# Nanobody edits against UPF0147 protein MA03_06815

The target is the UPF0147 protein MA03_06815 from Thermofilaceae, and the binder is a nanobody. Each chain is numbered sequentially from its first residue.

Target sequence: MAQEMAPQVRTAIEILKQIADDRGVPRNIRRVATEAIEILMDNKMSTGLRAATVISKLDEVSTDPNMPLFARTKIWQVTSLLEQVKD

Starting binder sequence: QVQLVESGGGLVQAGGSLRLSCAASGRTEDVIAMGWFRQAQGKEREFVATIGLFSGSTYYTNSVKGRFTISRDDATNTVYLQMNSLKPEDTAIYYCAAFDVLYGYYNNNPENFAYWGQGTQVTVSS

Here is the predicted structure of the unmutated complex.
């Protein structure tokens, strides 16, 4: 049976793609978004571990003073979704 | 906007080894995985191996596990496929492919890979 992606993870990926594709977002923040997407798609990690790893990564970038408010809002949305994920 | 150039193919006797290289250039900032597919004459293109460019996670089709190793060199934007213990059944055109984070979900389906190289022939003789 193919591993099915939890709805919260799928929605988080779509929001992170919006950050990664947004030219109004600084490059370092777009890179964090693309790296987070890779982690969420990594089938060698449990879903809970993927979520925890990405939450930690997003928290590290959350202190960046150059992050636009709209990107910060999307990062809060992603973190909220991923906190719902359990193994 | 991403160009992939393969090299290292050729003719080799069964039991031998080859190392394929794939150099990526252009707008690579959204590429999160690269890998190799192969197509034997008269068959569909099949997954061989991929590597996640941030995580380093590797995936292999069952028939090459233990014989092939995928790796990357971050400094040169190059991915390698070390092919050991080659068999006549490995004869195929080997294609490098790159997965763009914006164009789908990463898996071993060739339809989800946005960029492809021209292919390099690998021929394994008995």
């Amino acid at each position: 049976m193919a591993q099915e992606m939890a709805p919260q993870v799928r929605t988080a990926i779509e929001i992170l793609k919006q950050i990664a594709d947004d030219r109004g977002v600084p490059r370092n923040i777009r890179r964090v978004a693309t790296e987070a997407i890779e982690i969420l798609m990594d089938n060698k990690m449990s879903t809970g571990l993927r979520a925890a790893t990405v939450i930690s990564k997003l928290d590290e970038v959350s202190t960046d003073p150059n992050m636009p408010l709209f990107a910060r809002t999307k990062i809060w949305q992603v973190t909220s979704l991923l906190e719902q994920v359990k193994d | 906007q991403v160009q992939l150039v393969e090299s290292g193919g050729g003719l080799v006797q069964a039991g031998g080894s080859l190392r394929l290289s794939c150099a990526a250039s252009g707008r690579t900032e959204d590429v999160i995985a690269m890998g190799w597919f192969r197509q034997a004459q008269g068959k569909e293109r099949e997954f061989v191996a991929t590597i996640g460019l941030f995580s380093g996670s590797t995936y292999y089709t069952n028939s090459v596990k233990g014989r092939f190793t995928i790796s990357r060199d971050d400094a040169t934007n190059t991915v390698y496929l070390q092919m050991n213990s080659l068999k006549p059944e490995d004869t195929a055109i080997y294609y490098c492919a790159a997965f763009d984070v914006l164009y789908g979900y990463y898996n071993n389906n060739p339809e989800n890979f946005a960029y492809w190289g021209q292919g390099t022939q690998v021929t394994v003789s008995s």

The structures and the outcomes below are all a prediction model's opinion of the interface; nothing here has been measured in a lab.

## D30L

Binder residue Asp30 sits in CDR1, the first of the nanobody's three binding loops. Its acidic side chain only grazes the target's Ala20 and Thr34. What happens when a leucine takes its place?

Prediction: the edit is favored by the calculation, so D30L joins the current lead. Leu30 now packs against the target's Ala20. Elsewhere, the backbone hydrogen bond from the binder's Gly104 to the target's Lys17 is lost. The likely reason for the gain is that a greasy side chain suits the small, nonpolar Ala20 better than a charged one does.

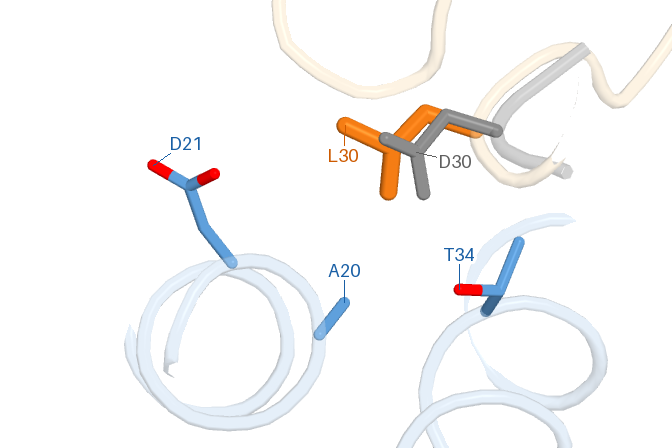
Close-up of D30L, with the old side chain in gray, the new one in orange and target residues Ala20, Asp21 and Thr34 in blue. Only one of the repeated predictions is pictured each time, with dashes for its possible hydrogen bonds; the text counts only contacts that most of the models share.

## Y105S

Tyr105 is in CDR3, the third binding loop. Its ring lies against the target's Met5, Arg10, Ile13 and Met41, and it hydrogen-bonds with the target's Glu14. Can a small, polar serine do the same job?

Prediction: the mutant is disfavored by the calculation, and the current lead keeps Tyr105. Ser105 holds no lasting contact with the target. The binder's Tyr59 does pick up a side-chain hydrogen bond to the backbone of the target's Lys44, but this doesn't rescue the design. Serine is probably too small to replace the surface that the tyrosine covers.

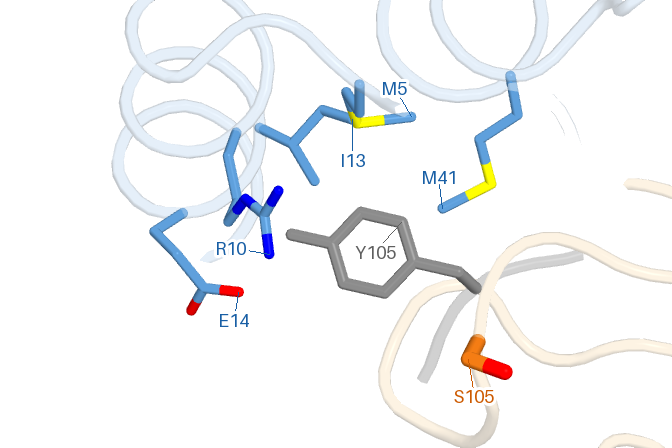
Close-up of Y105S, with target residues Met5, Arg10, Ile13, Glu14 and Met41.

## L53F

Leu53 belongs to CDR2, the second binding loop. Its listed contact is a hydrogen bond from its own backbone to the target's Glu38; the side chain has none. Does swapping in a bulkier, aromatic phenylalanine matter?

Prediction: the calculation is neutral, rating the two versions about the same, and the current lead stays as it is. Phe53 keeps the backbone hydrogen bond to Glu38, and the binder's Tyr59 gains one from its side chain to the backbone of the target's Lys44. The small effect makes sense if the backbone, which both residues share, does most of the work here.

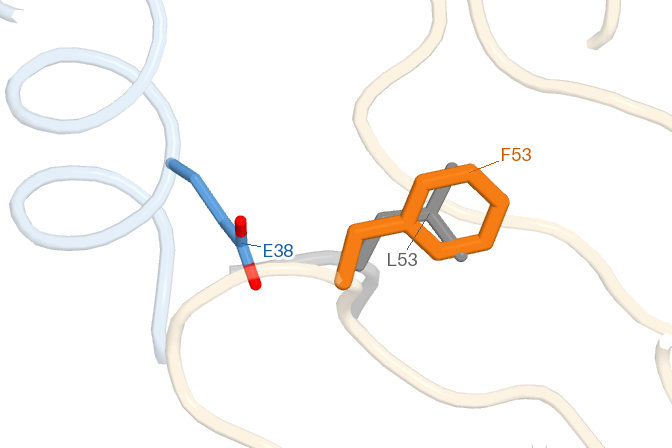
Close-up of L53F, with target residue Glu38.

## N107Y

Asn107, in CDR3, makes no lasting contact with the target. Would a large aromatic residue put this idle position to use?

Prediction: this one is disfavored by the calculation, and Asn107 stays. The new Tyr107 does reach the target, packing against Met41, and the neighboring Tyr106 of the binder now touches the target's Ala2. Added contacts and a poorer outcome don't fit together easily, and the contacts offer no explanation. The mutant is a useful reminder that more touching need not mean stronger predicted binding.

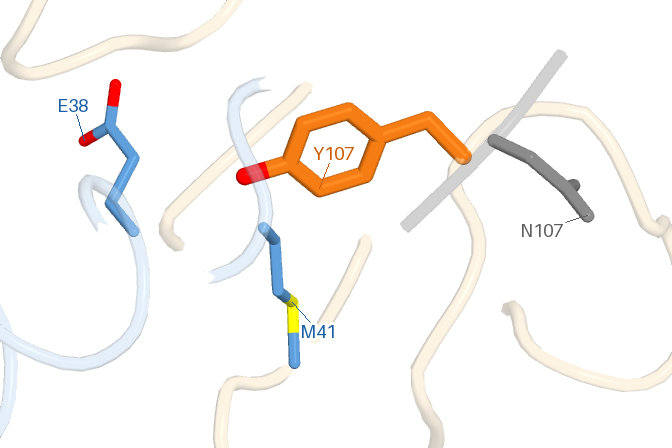
Close-up of N107Y, with target residues Glu38 and Met41.

## F54K

Phe54 sits in CDR2. Its ring packs against the target's Glu35, Ile39 and Lys57, while its backbone hydrogen-bonds to Glu38. With two acidic target residues so close, how does a positively charged lysine fare?

Prediction: the edit is strongly disfavored by the calculation, and Phe54 remains in the current lead. The model can't place Lys54 with any confidence, so its contacts can't be read. A plausible reason is that lysine gives up the flat, greasy ring that covered Ile39, and the nearby acids don't make up for it.

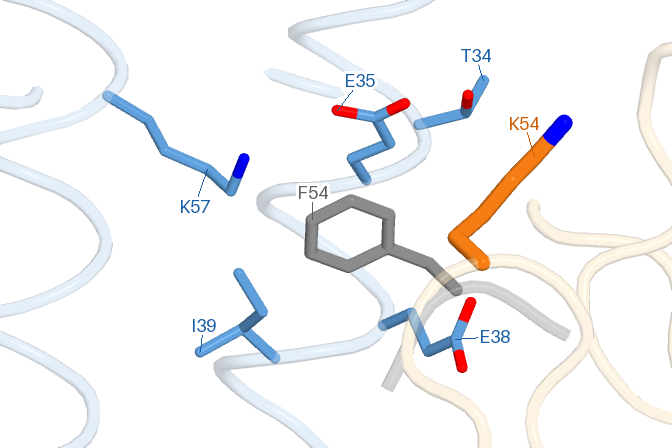
Close-up of F54K, with target residues Thr34, Glu35, Glu38, Ile39 and Lys57.

## L102Y

Leu102, in CDR3, rests against the target's Lys17 and Asp21. Tyrosine is larger and carries a hydroxyl that could hydrogen-bond. Is that an advantage beside a lysine and an aspartate?

Prediction: the calculation strongly disfavors the mutant, and the lead keeps Leu102. Tyr102 still packs against both target residues and even adds a hydrogen bond to Asp21. The losses are elsewhere: the binder's Phe54 no longer packs on the target's Ile39 and Lys57, and its Tyr105 comes away from Ile13. Perhaps the bulkier residue disturbs how the rest of the binder settles, though the model doesn't show this directly.

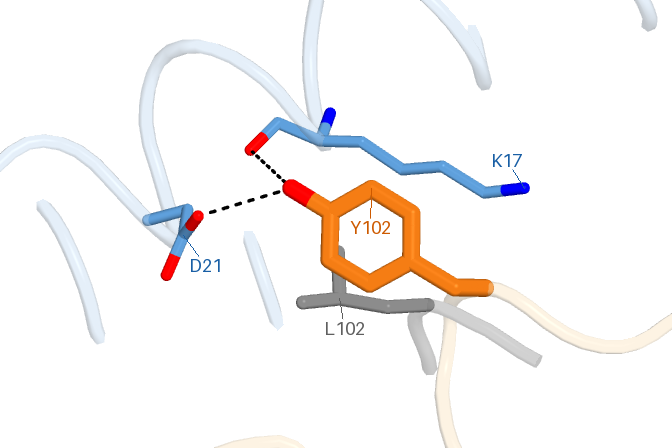
Close-up of L102Y, with target residues Lys17 and Asp21.

## F99Y

Phe99 is another CDR3 residue, and it packs against the target's Met41. Tyrosine keeps the ring and adds one hydroxyl group. Is so small a change noticed?

Prediction: it is, and the edit is disfavored by the calculation. Phe99 stays in the current lead. Tyr99 has only marginal contact with Met41. The added polar group may be a poor match for a spot where the partner is a nonpolar methionine side chain.

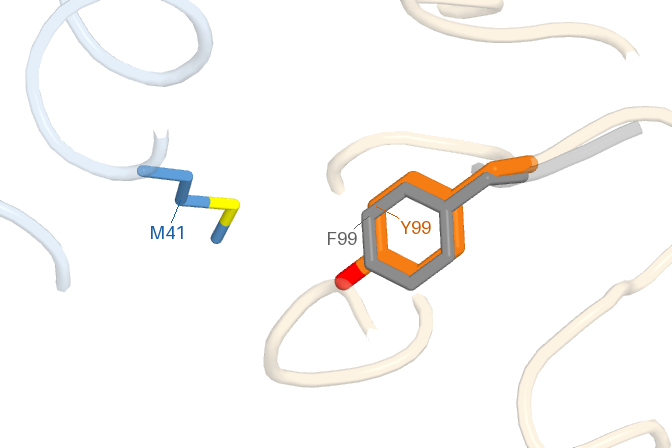
Close-up of F99Y, with target residue Met41.

## G52S

Gly52 lies in CDR2 and has no side chain beyond a hydrogen; it makes only slight contact with the target's Glu38. Serine is the next smallest polar choice and might hydrogen-bond with that glutamate. Does it help?

Prediction: the mutant is strongly disfavored by the calculation, so Gly52 is retained. Ser52 has no reliable placement in the model, which leaves no new contacts to interpret. One possible reason is that this part of the loop needs glycine, either for its small size or for its flexibility.

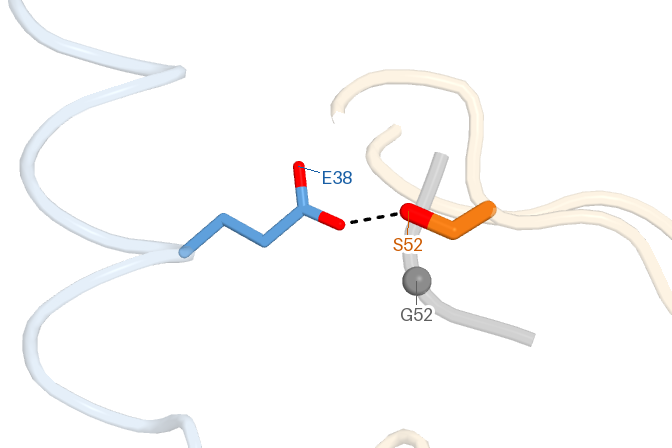
Close-up of G52S, with target residue Glu38.

## V101Y

Val101, in CDR3, packs against the target's Ile37. Tyrosine offers far more surface. Can this position use it?

Prediction: the calculation strongly disfavors the edit, and Val101 stays in the current lead. The model gives no trustworthy position for Tyr101, so its contacts remain unknown. The likeliest reading is that a large aromatic ring is too big for a place that a compact valine fills.

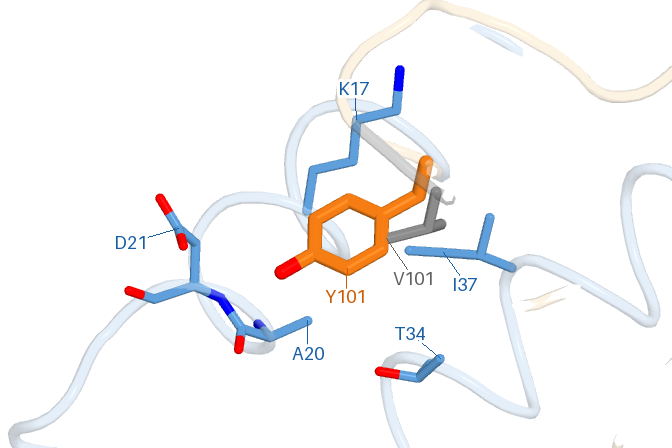
Close-up of V101Y, with target residues Lys17, Ala20, Asp21, Thr34 and Ile37.

## V101I

The same binder residue, Val101, still packs against the target's Ile37. Isoleucine has the same branched, greasy character as valine and is just one carbon larger. What does that small extension do?

Prediction: this edit is favored by the calculation, and V101I enters the current lead beside D30L. Ile101 keeps its packing on the target's Ile37, and its backbone now hydrogen-bonds to Lys17. The binder's Phe54 loses its contact with Lys57. A modest increase in nonpolar bulk probably suits Ile37, where a full aromatic ring does not.

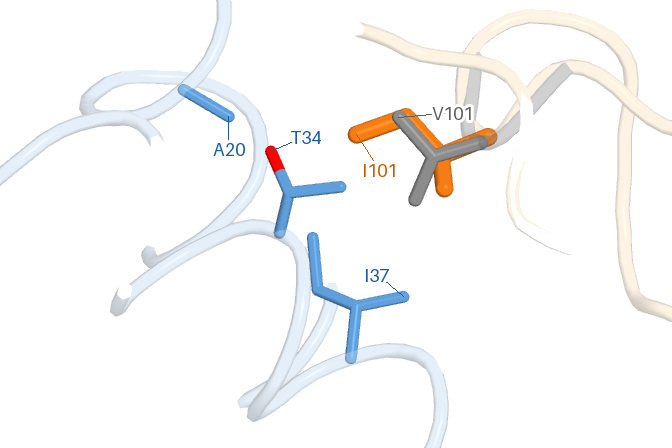
Close-up of V101I, with target residues Ala20, Thr34 and Ile37.

## Y105N

In the current lead, the binder's Tyr105 packs against the target's Met5, Ile13 and Met41 and hydrogen-bonds with Glu14. Asparagine can also hydrogen-bond, but it is shorter and has no ring. Is the polar half of the job enough?

Prediction: the mutant is disfavored by the calculation, and Tyr105 remains. Asn105 keeps no lasting contact with the target, not even the bond to Glu14. As with serine, the side chain is probably too small to stand in for tyrosine.

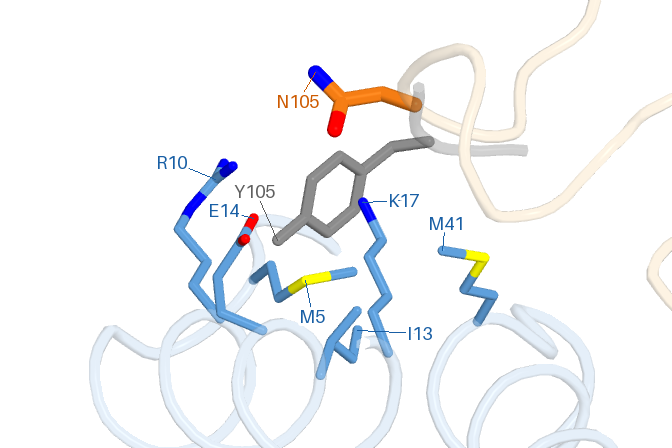
Close-up of Y105N, with target residues Met5, Arg10, Ile13, Glu14, Lys17 and Met41.

## L30I

Leu30, brought in by the D30L edit, packs against the target's Ala20 from CDR1. Isoleucine has the same atoms in a different arrangement, branching closer to the backbone. Are the two interchangeable?

Prediction: they are not, and the edit is strongly disfavored by the calculation. Leu30 stays. The model has no dependable pose for Ile30, so the contacts can't explain the drop. Since the two residues are equally greasy, side-chain shape may be what matters, but that is only a guess.

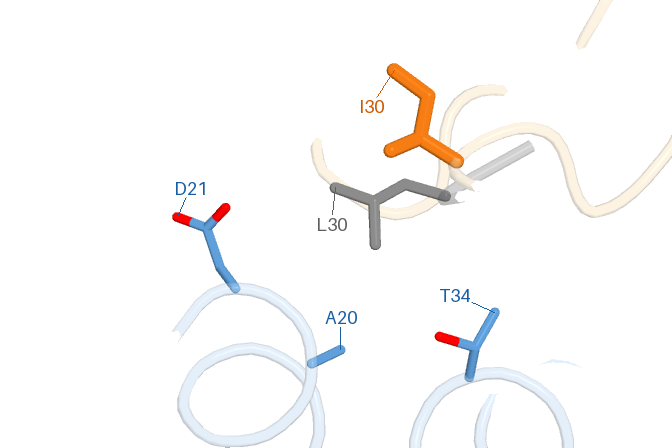
Close-up of L30I, with target residues Ala20, Asp21 and Thr34.

## L102N

In the current lead, the binder's Leu102 packs against the target's Asp21. Asparagine trades that greasy contact for a polar one. Is it a fair exchange next to an aspartate?

Prediction: the calculation disfavors it, and Leu102 is kept. Asn102 does form a hydrogen bond to Asp21, but it no longer packs there. The hydrogen bond seems not to repay the lost nonpolar surface.

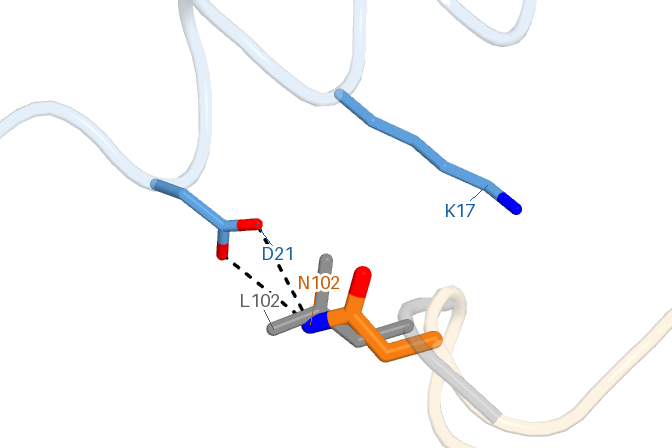
Close-up of L102N, with target residues Lys17 and Asp21.

## L102F

Here the binder's Leu102, still packed against the target's Asp21, becomes phenylalanine: nonpolar like leucine, but larger and aromatic. Does extra greasy surface serve this position?

Prediction: the mutant is disfavored by the calculation, and the current lead is unchanged. Phe102 packs against both Lys17 and Asp21, and the binder's Phe54 regains its contact with Lys57. On contacts alone this looks like an improvement, so they don't explain the result. Phenylalanine and tyrosine are both bulkier than leucine, which may be the trouble.

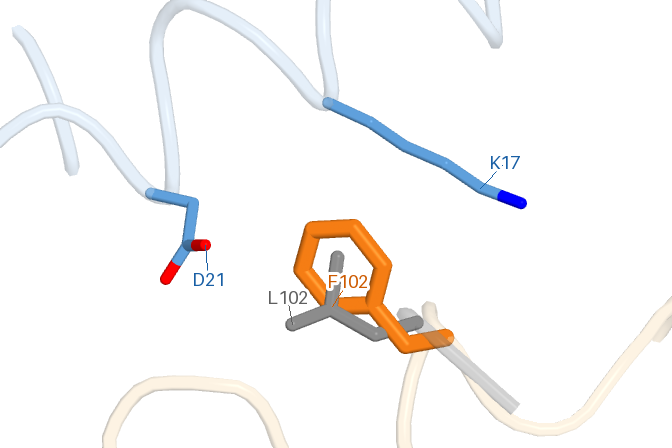
Close-up of L102F, with target residues Lys17 and Asp21.

## S55L

Ser55, in CDR2, bonds to the target's Glu38 twice, through a backbone hydrogen bond and a second hydrogen bond. Leucine can't hydrogen-bond through its side chain. What is the effect of giving up that polar group for a greasy one?

Prediction: the edit is strongly favored by the calculation, and S55L joins D30L and V101I in the current lead. Leu55 keeps the backbone hydrogen bond to Glu38 and packs against Glu38, Ile39 and Asp42. The binder's Ile32 also gains contacts with the target's Thr34 and Ile37. The nonpolar surface gained, notably against Ile39, probably outweighs the lost hydrogen bond.

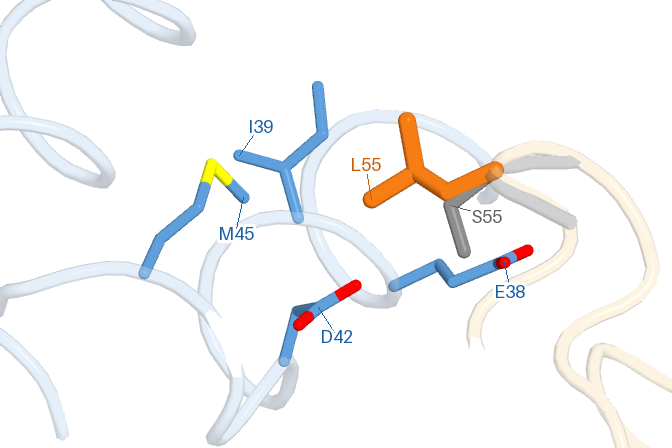
Close-up of S55L, with target residues Glu38, Ile39, Asp42 and Met45.

## Y105L

The binder's Tyr105 still packs against the target's Met5, Ile13 and Met41 and hydrogen-bonds with Glu14. Leucine is nonpolar, as are those three packing partners. Can it hold the spot without a ring or a hydroxyl?

Prediction: the calculation disfavors the mutant, and Tyr105 stays. Leu105 has little more than a passing touch with Met41. Greasy character alone appears insufficient; the tyrosine's larger ring, its hydrogen bond, or both seem to be needed.

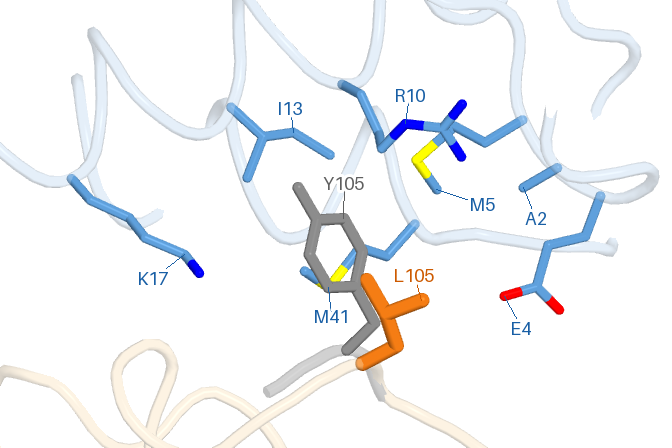
Close-up of Y105L, with target residues Ala2, Glu4, Met5, Arg10, Ile13, Lys17 and Met41.

## Y105N with Leu55 in place

The binder's Tyr105 has the same target contacts as before: Met5, Ile13 and Met41 by packing, and Glu14 by hydrogen bond. The current lead now carries Leu55 as well. Does asparagine fare differently in this setting?

Prediction: it is again disfavored by the calculation, and the current lead stands. Asn105 makes no lasting contact with the target. The change in CDR2 doesn't remove the need for tyrosine here, probably because asparagine still lacks the size to cover the same surface.

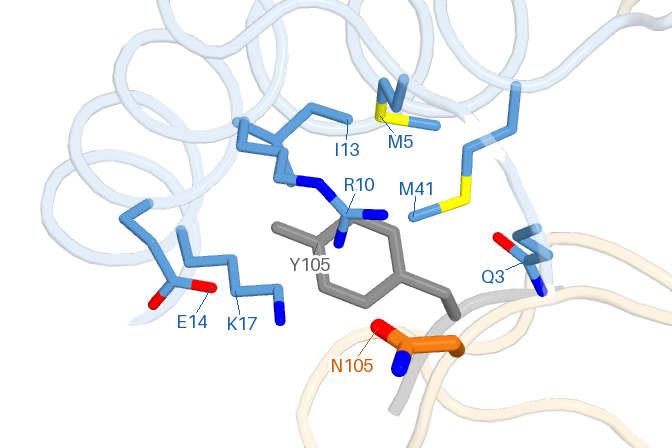
Close-up of Y105N, with target residues Gln3, Met5, Arg10, Ile13, Glu14, Lys17 and Met41.

## The best design

The overall best design carries D30L, V101I and S55L. Compared with the start, it is strongly favored by the calculation, and its modelled interface is a confident one.

Final binder sequence: QVQLVESGGGLVQAGGSLRLSCAASGRTELVIAMGWFRQAQGKEREFVATIGLFLGSTYYTNSVKGRFTISRDDATNTVYLQMNSLKPEDTAIYYCAAFDILYGYYNNNPENFAYWGQGTQVTVSS

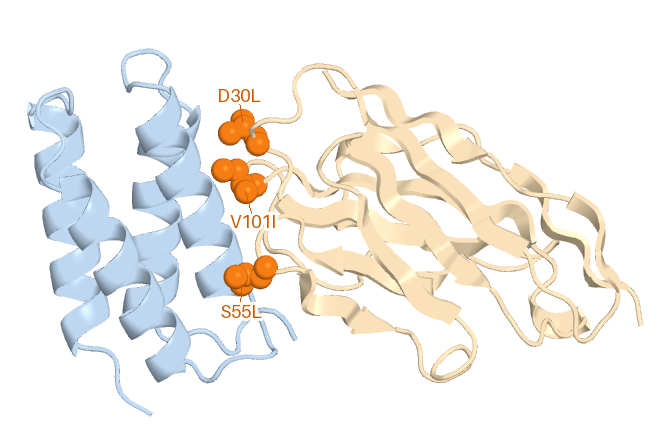
The whole final complex, with the target in pale blue, the binder in pale orange and the side chains that differ from the start as orange spheres.

## What this target wants from a binder

The predictions favor a binder that lays nonpolar side chains from all three loops over the target's helices, with hydrogen bonds around the edges. In CDR2, they favor leucine at position 55, against Glu38, Ile39 and Asp42, and phenylalanine rather than lysine at 54. Glycine is preferred to serine at 52, while position 53 accepts leucine or phenylalanine about equally.

In CDR3, position 105 gives the most consistent lesson: tyrosine is preferred to serine, asparagine and leucine, all of which lose most or all of its contacts. Position 101 favors a compact, branched, greasy residue, with isoleucine ahead of valine and tyrosine far behind. Leucine is preferred at 102 and phenylalanine at 99. In CDR1, position 30 favors leucine over both aspartate and isoleucine, though the reason isoleucine fails is unclear.

The predictions advise against extra bulk at 101, 102 and 107, and against trading nonpolar packing for a single hydrogen bond, as at 102. New contacts are not proof of a better design, as N107Y and L102F show. Ser57, Thr58 and Tyr59 of the binder also bond to the target's Asp42, Asn43 and Lys44, but no edit tests them, so their importance remains open.